# Tuning a nanobody against ribosomal protein L25

The target, 50S ribosomal protein L25 from Buchnera aphidicola: MITINASKRNFCGTKNSRKLRLKNYFPSIIYGKKKSSILIQLKQDDILNLFNKNTLTNANFLIIIEDIQINVKLKEIQKHPFKNKFIHIDFVRI

The starting binder, a 123-residue nanobody: QVQLVESGGGLAKPGGSLRLSCVATGTLSDSNLSGWYRQAPGKDRELVAEIINGRPPNYADSVKGRFTISRDDAKNAVYLQMSDLKSEDTAVYYCNIRYLDWDDDGISEYDYWGQGTRVTVSS

Folding the sequences together gives this model.
């Protein structure tokens, strides 16, 4: 079982136009199972190291947000076209 | 700066159809997530449908088979085709678009919402 530490994202701005700035993190989302989506952020280095060490096809993950733990599977990865950086990752609840 | 304009709401009879449109004004660099949410009086806002770039659309169970979400990138638009409308579909419908932009220092995520368009289904 593969564990990922995450934190919730905090947006700034008006209710109809909000912005979040991340430097060493990237945004990720947990959705599915008819529950509200959870907007999280992940550290670039943590996820890069995880993917370099593991075969992650069909892997299940445990995402830890403070005292909340969520079982998920990888749904989609968006990577930077020219840099070794993640842009966004989707997880779906199992 | 992006603004979202919803249209297409109105009054419908049970079994009828409506098509909601959400047109983004301004420049979008890349849109990763588009969706429709609804809020009935006295209830929390709930997801109706969403399109995540590169993935099949996701729908709430209550609307599967009746509603279809789609995108038209040439028009900067997101649509919700609603068919077989029921009284429980009565709500204000909100469009949501999230997109990412990045530079050498980091990643910015933007979260835009429309003002809402009312749908009323009654006999």
């Amino acid at each position: 079982m593969i564990t990922i530490n995450a934190s919730k994202r905090n947006f700034c701005g008006t209710k109809n136009s909000r912005k979040l700035r991340l430097k060493n993190y990237f945004p990720s989302i947990i959705y599915g199972k008819k529950k509200s989506s959870i907007l999280i952020q992940l550290k670039q280095d943590d996820i890069l190291n995880l993917f370099n060490k593991n075969t992650l096809t069909n892997a299940n993950f445990l995402i830890i947000i403070e005292d909340i733990q969520i079982n998920v599977k990888l749904k989609e990865i968006q990577k930077h076209p020219f840099k070794n950086k993640f842009i966004h990752i989707d997880f779906v609840r199992i | 700066q992006v603004q979202l304009v919803e249209s297409g709401g109105g009054l419908a009879k049970p079994g009828g159809s409506l098509r909601l449109s959400c047109v983004a004004t301004g420049t979008l660099s890349d849109s990763n997530l588009s969706g429709w949410y609804r809020q009935a009086p006295g209830k929390d806002r709930e997801l109706v449908a969403e399109i995540i770039n590169g993935r099949p659309p996701n729908y709430a169970d209550s609307v599967k088979g009746r509603f279809t979400i789609s995108r038209d990138d040439a028009k900067n638009a997101v649509y919700l085709q609603m068919s077989d409308l029921k009284s429980e579909d009565t709500a204000v419908y909100y469009c949501n678009i999230r997109y990412l932009d990045w530079d050498d220092d980091g990643i910015s995520e933007y979260d835009y919402w429309g003002q809402g368009t009312r749908v009323t289904v009654s006999s």

The site spans strands and loops around target residues 9–39 and 75–90. Numbering runs sequentially along each chain, without an antibody scheme. Every structure and every effect on binding here is a computer prediction, not a measurement. The starting design is the first running best and has no dependable placement on the target.

## Mutant 1

Q: Binder N53 and Y59 (CDR2) and D104 and Y110 (CDR3) have no known partners. Could N53L, Y59W, D104Q and Y110W cost the binder some predicted grip?

A: No, the predicted grip stays about as before. The greasier surface brings no settled pose, and the start remains the running best.

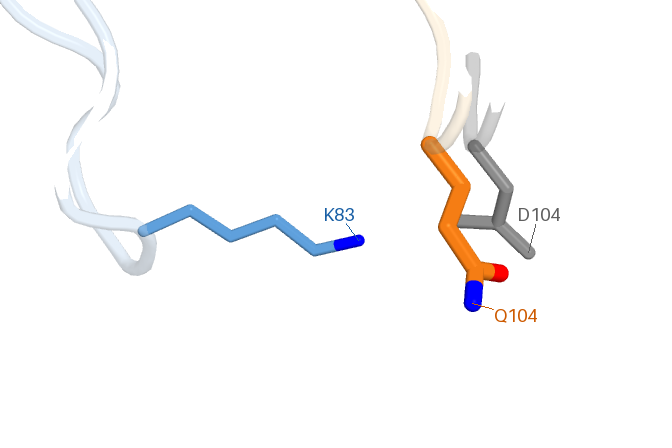
D104Q near target K83, with the old side chain gray, the new one orange and target residues blue. Throughout, dashed lines are the polar contacts of just the one model drawn; only those that persist from model to model count as bonds in the text.

## Mutant 2

Q: Do E50A, I52V and R55N in CDR2, with E109R in CDR3, all at residues without established contacts, improve predicted binding?

A: No, it is predicted to bind worse. Three side chains shrink and one charge reverses, but without a reliable pose the cause is unclear.

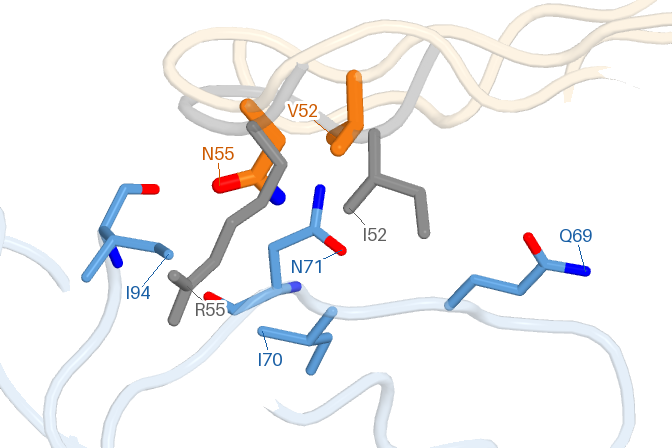
R55N and I52V near target Q69, I70, N71 and I94, with the old binder overlaid on the new pose.

## Mutant 3

Q: Briefly: G106D, I107N and Y110S, at CDR3 residues with no defined partners, and binding?

A: They impair it, in the prediction. This more polar loop still has no trustworthy placement.

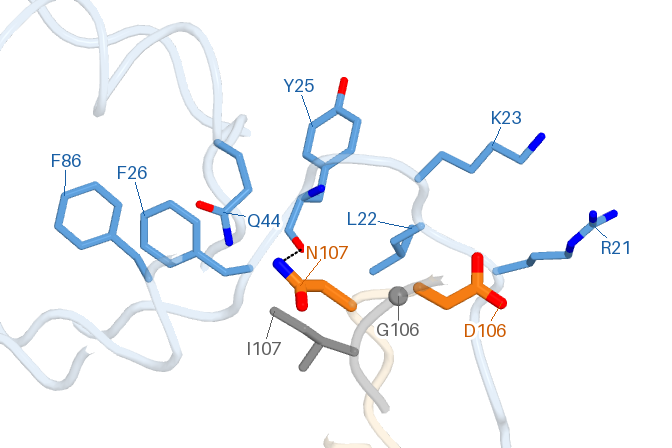
I107N and G106D near target R21, L22, Y25 and F26.

## Mutant 4

Q: Could W102F, at a CDR3 tryptophan with no assigned contacts, loosen the predicted grip?

A: Yes, the modelled grip loosens. Phenylalanine offers a smaller ring and no hydrogen-bond donor, though the uncertain pose cannot show whether either matters.

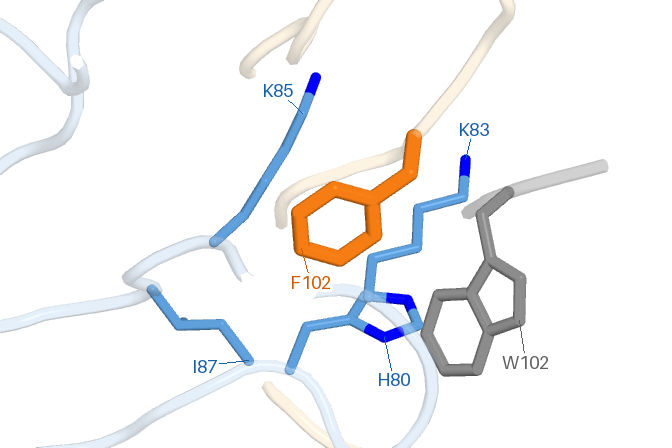
W102F near target H80, K83, K85 and I87, with the old binder overlaid on the new pose.

## Mutant 5

Q: Do D104R, G106L, Y110R and D111V, at CDR3 positions without known contacts, help predicted binding?

A: No, computed binding falls. The pose stays unresolved, but losing two acids and adding two arginines may suit this basic target poorly.

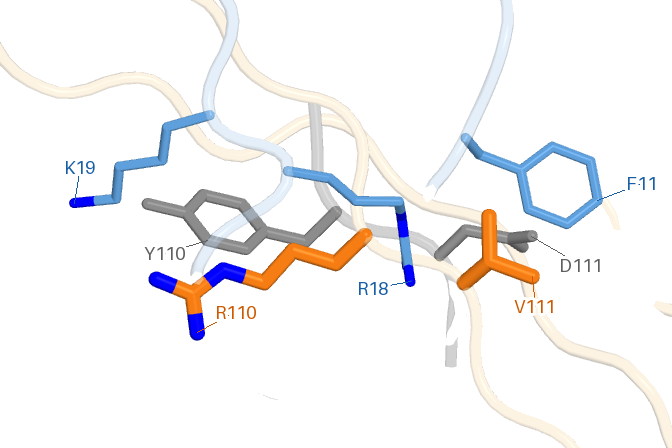
D111V and Y110R near target F11, R18 and K19.

## Mutant 6

Q: Briefly: R98G, at a CDR3 arginine with no established partner, and binding?

A: It is predicted to impair it. Glycine may make the loop's base floppier, but there are no dependable contacts to interpret.

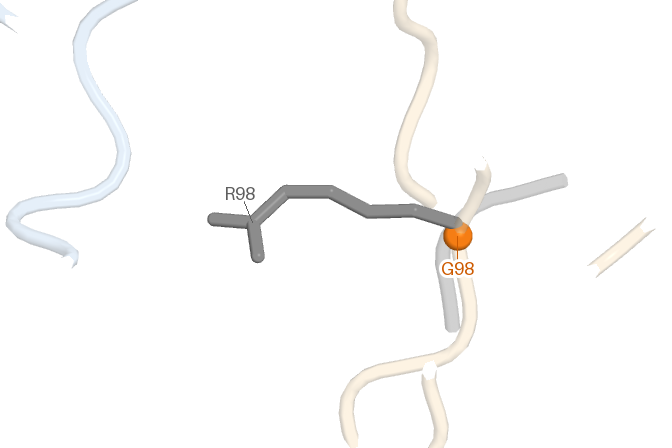
R98G, with the old binder overlaid on the new pose and no target residue near enough to draw.

## Mutant 7

Q: Could S29R (CDR1), I52Y (CDR2) and I107V (CDR3), at residues lacking defined contacts, cost some predicted grip?

A: Yes, the predicted grip weakens. The placement is again uncertain and explains nothing. The start is still the running best.

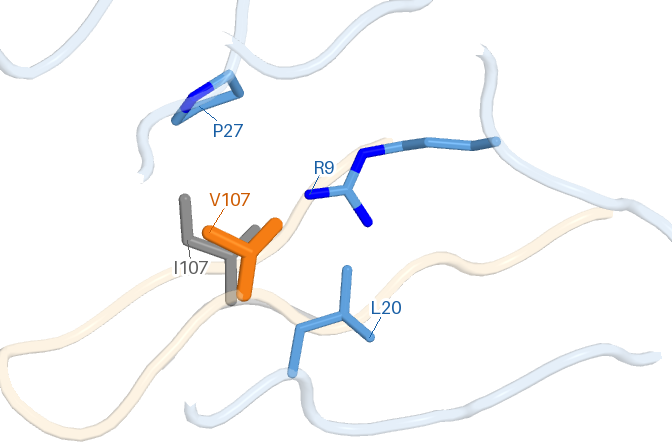
I107V near target R9, L20 and P27, with the old binder overlaid on the new pose.

## Mutant 8

Q: Does P56Y, at a CDR2 proline with no known partner, improve predicted binding?

A: Yes, predicted binding rises sharply, and a credible pose appears. Binder Y56 rests against target Y31 and K75 and hydrogen-bonds to target E76. Its ring and hydroxyl probably supply an anchor on this mixed aromatic and charged patch, and removing proline may also free the backbone. This becomes the running best.

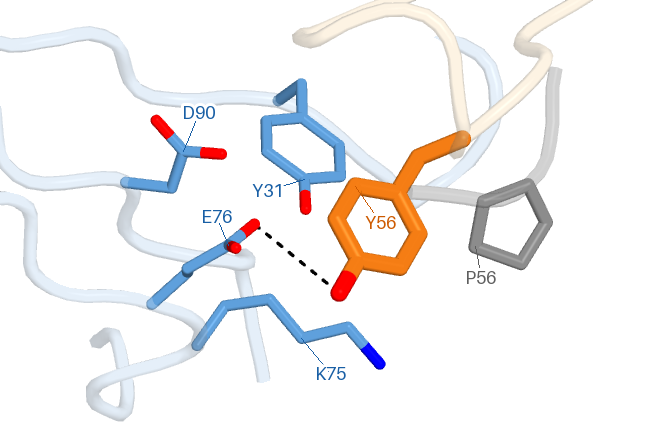
P56Y near target Y31, K75, E76 and D90, with the old binder overlaid on the new pose.

## Mutant 9

Q: Binder D111 in CDR3 lies against target F11 and holds target R18 through a salt bridge and a backbone hydrogen bond. Briefly: D111N and binding?

A: It impairs predicted binding. N111 keeps the F11 contact but loses both links to R18. Binder R98 no longer sits near that like charge, yet the relief evidently falls short. Since asparagine is nearly the same size, the missing charge is the likely cause. D111 stays.

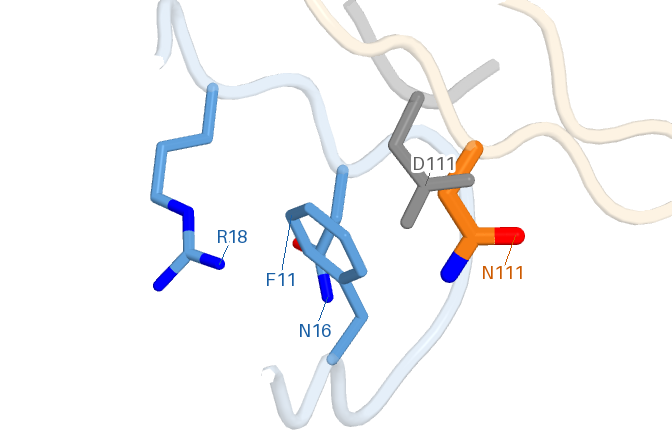
D111N near target F11, N16 and R18.

## Mutant 10

Q: Binder S31 (CDR1) has no lasting contact, and N58 (CDR2) hydrogen-bonds to the backbone of target K35. I107 (CDR3) pairs backbones with target L22 and touches F26, P27 and I87. Could S31N, N58Y and I107V cost some predicted grip?

A: No, the predicted grip tightens. Binder Y58 lies along target K34, K35 and S36, V107 gives up only F26, and N31 still has no steady partner. Binder E50, D104 and D105 gain hydrogen bonds to target S37, H80 and K85 respectively, while binder L33 and N53 lose their contacts with target I29 and E76.

A ring against the lysines' hydrocarbon stems plausibly helps, but no substitution is isolated. All three enter the running best.

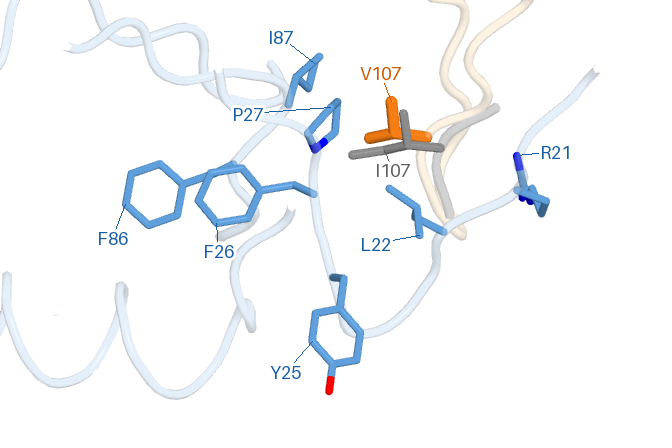
I107V near target L22, F26, P27 and I87.

## Mutant 11

Q: In CDR3, L100 touches target P27 and H88, and D103 forms a salt bridge with target R21 and a backbone hydrogen bond to H80. G106 grazes target R21–K23, and S108 hydrogen-bonds to R21. Do L100I, D103Y, G106I and S108M improve predicted binding?

A: Yes, computed binding goes up. I100 keeps the same partners and Y103 has no steady one, while I106 lies on target K19 and M108 on R18 and K19. Binder D104 now bonds to target H80 through its backbone and forms a salt bridge with K83.

The backbone pairing also slides: binder D105 takes target L22, and V107 moves to L20. This alignment, with nonpolar side chains covering the basic residues' stems, may outweigh the lost R21 bonds. All four substitutions join the running best, their separate shares unknown.

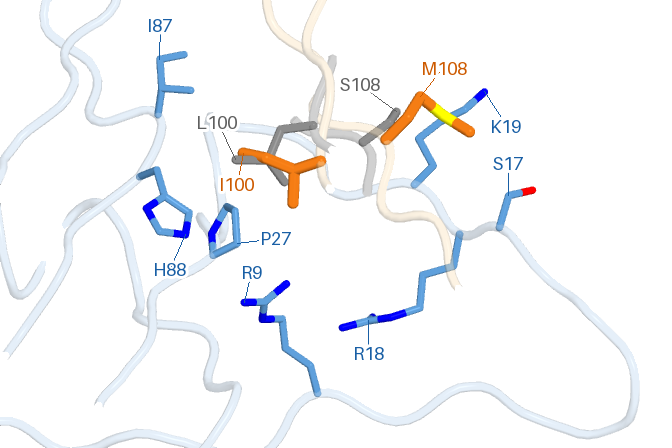
L100I and S108M near target R18, K19, P27 and H88.

## Mutant 12

Q: Binder E50 touches target S36 and hydrogen-bonds to S37, and D104 holds target H80 and K83. I106 lies on target K19, and V107 pairs with L20 while touching L22 and P27. Briefly: E50L, D104T, I106R and V107F, and binding?

A: They severely impair predicted binding. The pose shifts, L50 has no steady partner, and T104, R106 and F107 only brush the target. Binder D105 and E109 lose their backbone pairing, and W102 leaves target P81. Removing two acidic anchors, adding positive charge and crowding position 107 could each contribute. The mutant is dropped.

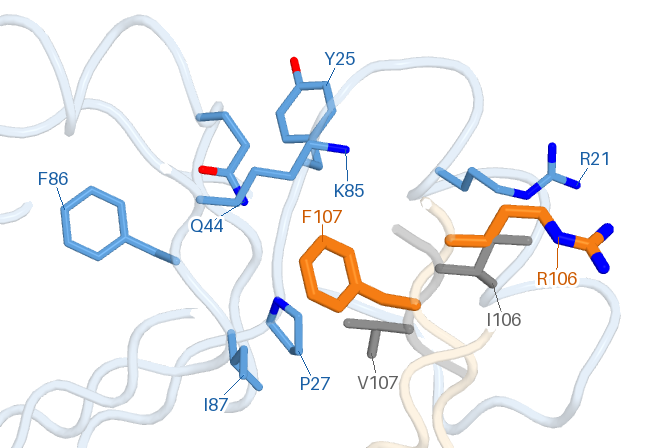
V107F and I106R near target R21, Y25, P27 and I87.

## Mutant 13

Q: Binder W102 sits against target H80, P81 and I87, and M108 against R18 and K19. Binder E109 forms salt bridges with target R9 and R18, touches F11 and L20, and pairs backbones with R18. Could W102F, M108D and E109F cost some predicted grip?

A: Yes, the modelled grip loosens greatly, and no reliable pose survives. Less nonpolar cover and the loss of E109's charge are plausible causes, inseparable here. None is kept.

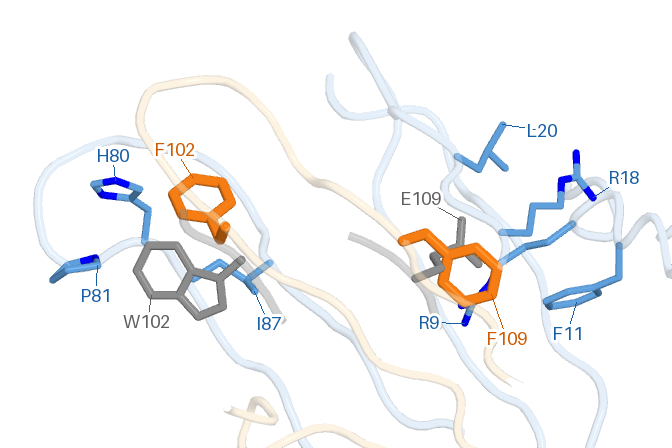
E109F and W102F near target R9, R18, H80, P81 and I87.

## Mutant 14

Q: Binder N53 skims target D90, Y58 lines K34–S36, W102 covers H80, P81 and I87, and E109 bridges R9 and R18. Do N53S, Y58Q, W102F and E109K improve predicted binding?

A: No, it is predicted to bind far worse, and the placement becomes uncertain. A lysine facing two target arginines would be repelled, though the reduced aromatic surface may also matter. The running best stands.

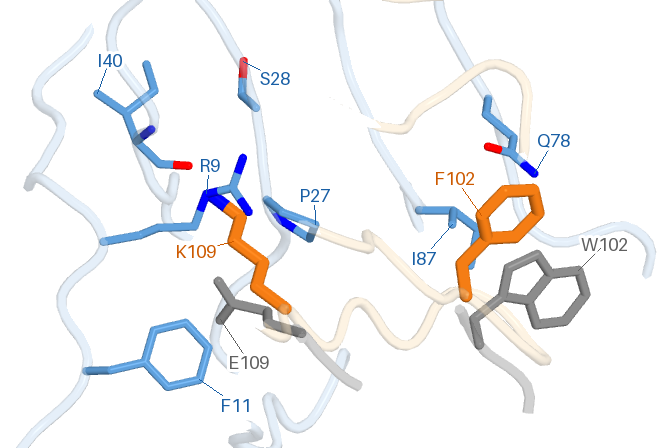
E109K and W102F near target R9, F11, Q78 and I87, with the mutant overlaid on the earlier pose.

## Mutant 15

Q: Binder M108 covers target R18 and K19, E109 bridges R9 and R18, and D111 now touches F11 and pairs backbones with N16. Briefly: M108D, E109F and D111N, and binding?

A: They badly impair predicted binding, leaving no dependable pose. The new acid at 108 apparently cannot replace the two removed, suggesting that the position of a charge matters. The mutant is discarded.

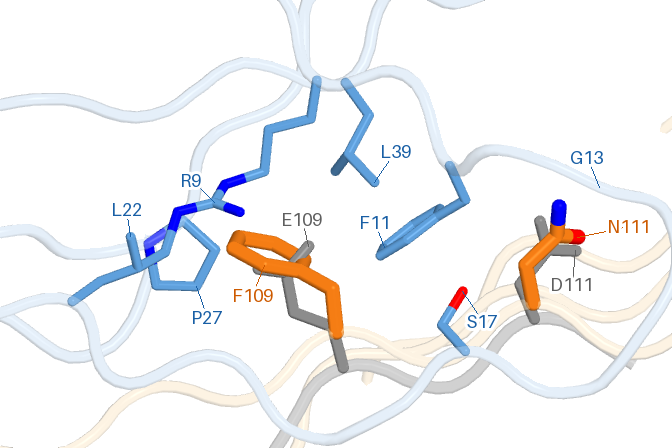
E109F and D111N near target R9, F11, S17 and L22.

## Mutant 16

Q: Could E109F alone, at the binder glutamate that bridges target R9 and R18, cost some predicted grip?

A: Yes, the predicted grip loosens greatly. F109 touches target R9 and F11, but both salt bridges vanish and its backbone partner changes from R18 to L20. Binder V107 likewise slips from target L20 to L22, D105 loses its pairing, and I106 moves from target K19 to R21.

The glutamate probably holds the loop in register, which a neutral ring cannot do. This substitution could by itself account for much of the loss in mutants 13 and 15. E109 stays.

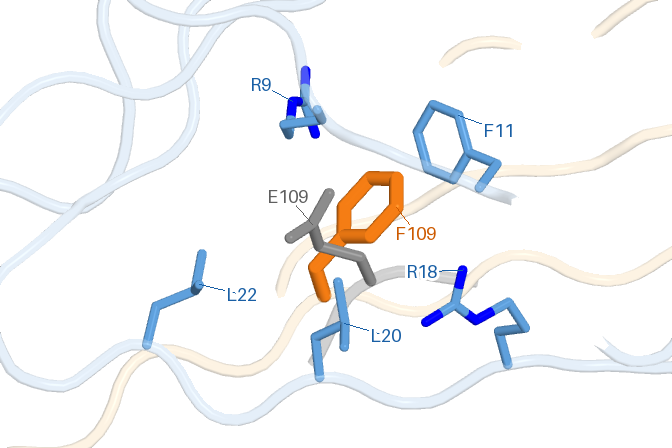
E109F near target R9, F11, R18, L20 and L22.

## Mutant 17

Q: Binder Y58 lines target K34–S36, I100 touches P27 and H88, D105 pairs backbones with L22, and Y112 rests on N16. Do Y58R, I100R, D105G and Y112F improve predicted binding?

A: No, computed binding falls steeply, and the pose is no longer reliable. Arginine probably suits neither the target's lysine loop nor the spot beside P27, and glycine may loosen the paired backbone. The running best is unchanged.

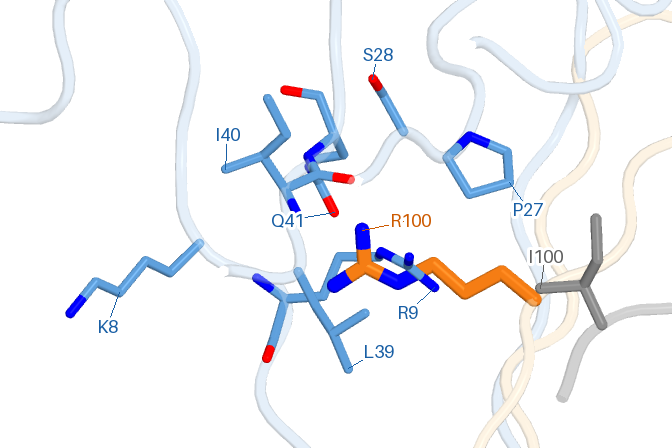
I100R near target R9, P27, S28 and L39, with the mutant overlaid on the earlier pose.

## Mutant 18

Q: Binder Y58 lines target K34–S36, W102 covers H80, P81 and I87, I106 lies on K19, and D111 meets F11 and N16. Briefly: Y58H, W102M, I106V and D111E, and binding?

A: They greatly impair predicted binding. The pose shifts, with H58 losing target K34, M102 losing P81, and V106 merely grazing L22. Binder D104, D105 and V107 lose their backbone hydrogen bonds. New salt bridges, from binder E111 to target R18 and binder R55 to target E76, seemingly cannot offset the reduced packing and disrupted pairing. The mutant is dropped.

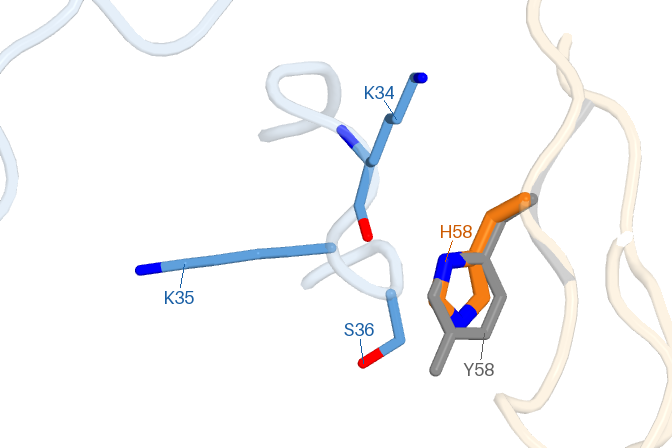
Y58H near target K34, K35 and S36.

## The overall best design

Mutant 11 is the overall best, carrying S31N, P56Y, N58Y, L100I, D103Y, G106I, I107V and S108M. It is predicted to bind far better than the start, with moderate confidence in its interface.

Its sequence: QVQLVESGGGLAKPGGSLRLSCVATGTLSDNNLSGWYRQAPGKDRELVAEIINGRYPYYADSVKGRFTISRDDAKNAVYLQMSDLKSEDTAVYYCNIRYIDWYDDIVMEYDYWGQGTRVTVSS

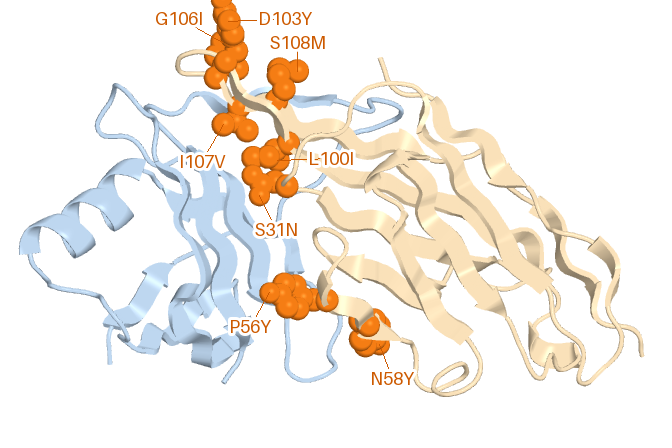
The whole final complex, with the target pale blue, the binder pale orange and side chains that differ from the start as orange spheres.

## What this target wants from a binder

The predictions favor a CDR3 running alongside target N16–L22, with the backbones of binder D105, V107, E109 and D111 paired to target L22, L20, R18 and N16 respectively. Glutamate at 109, between target R9 and R18, has the clearest support. Aspartate at 111 also has single-substitution support, from an earlier alignment.

In CDR2 they favor tyrosine at 56, against target Y31, the one large isolated gain. Tyrosine at 58 along the target's lysine loop and glutamate at 50 beside target S37 are supported only by combined changes.

With similar caution, the models favor an acid at 104 for target K83 and nonpolar side chains nearby: compact ones at 100 and 107 around target P27, tryptophan at 102 over H80, P81 and I87, and isoleucine and methionine at 106 and 108 over the R18 and K19 stems.

The predictions argue against removing the anchoring acids, placing positive charge opposite the target's basic residues, shrinking the contacting rings, or disturbing the CDR3 backbone pairing.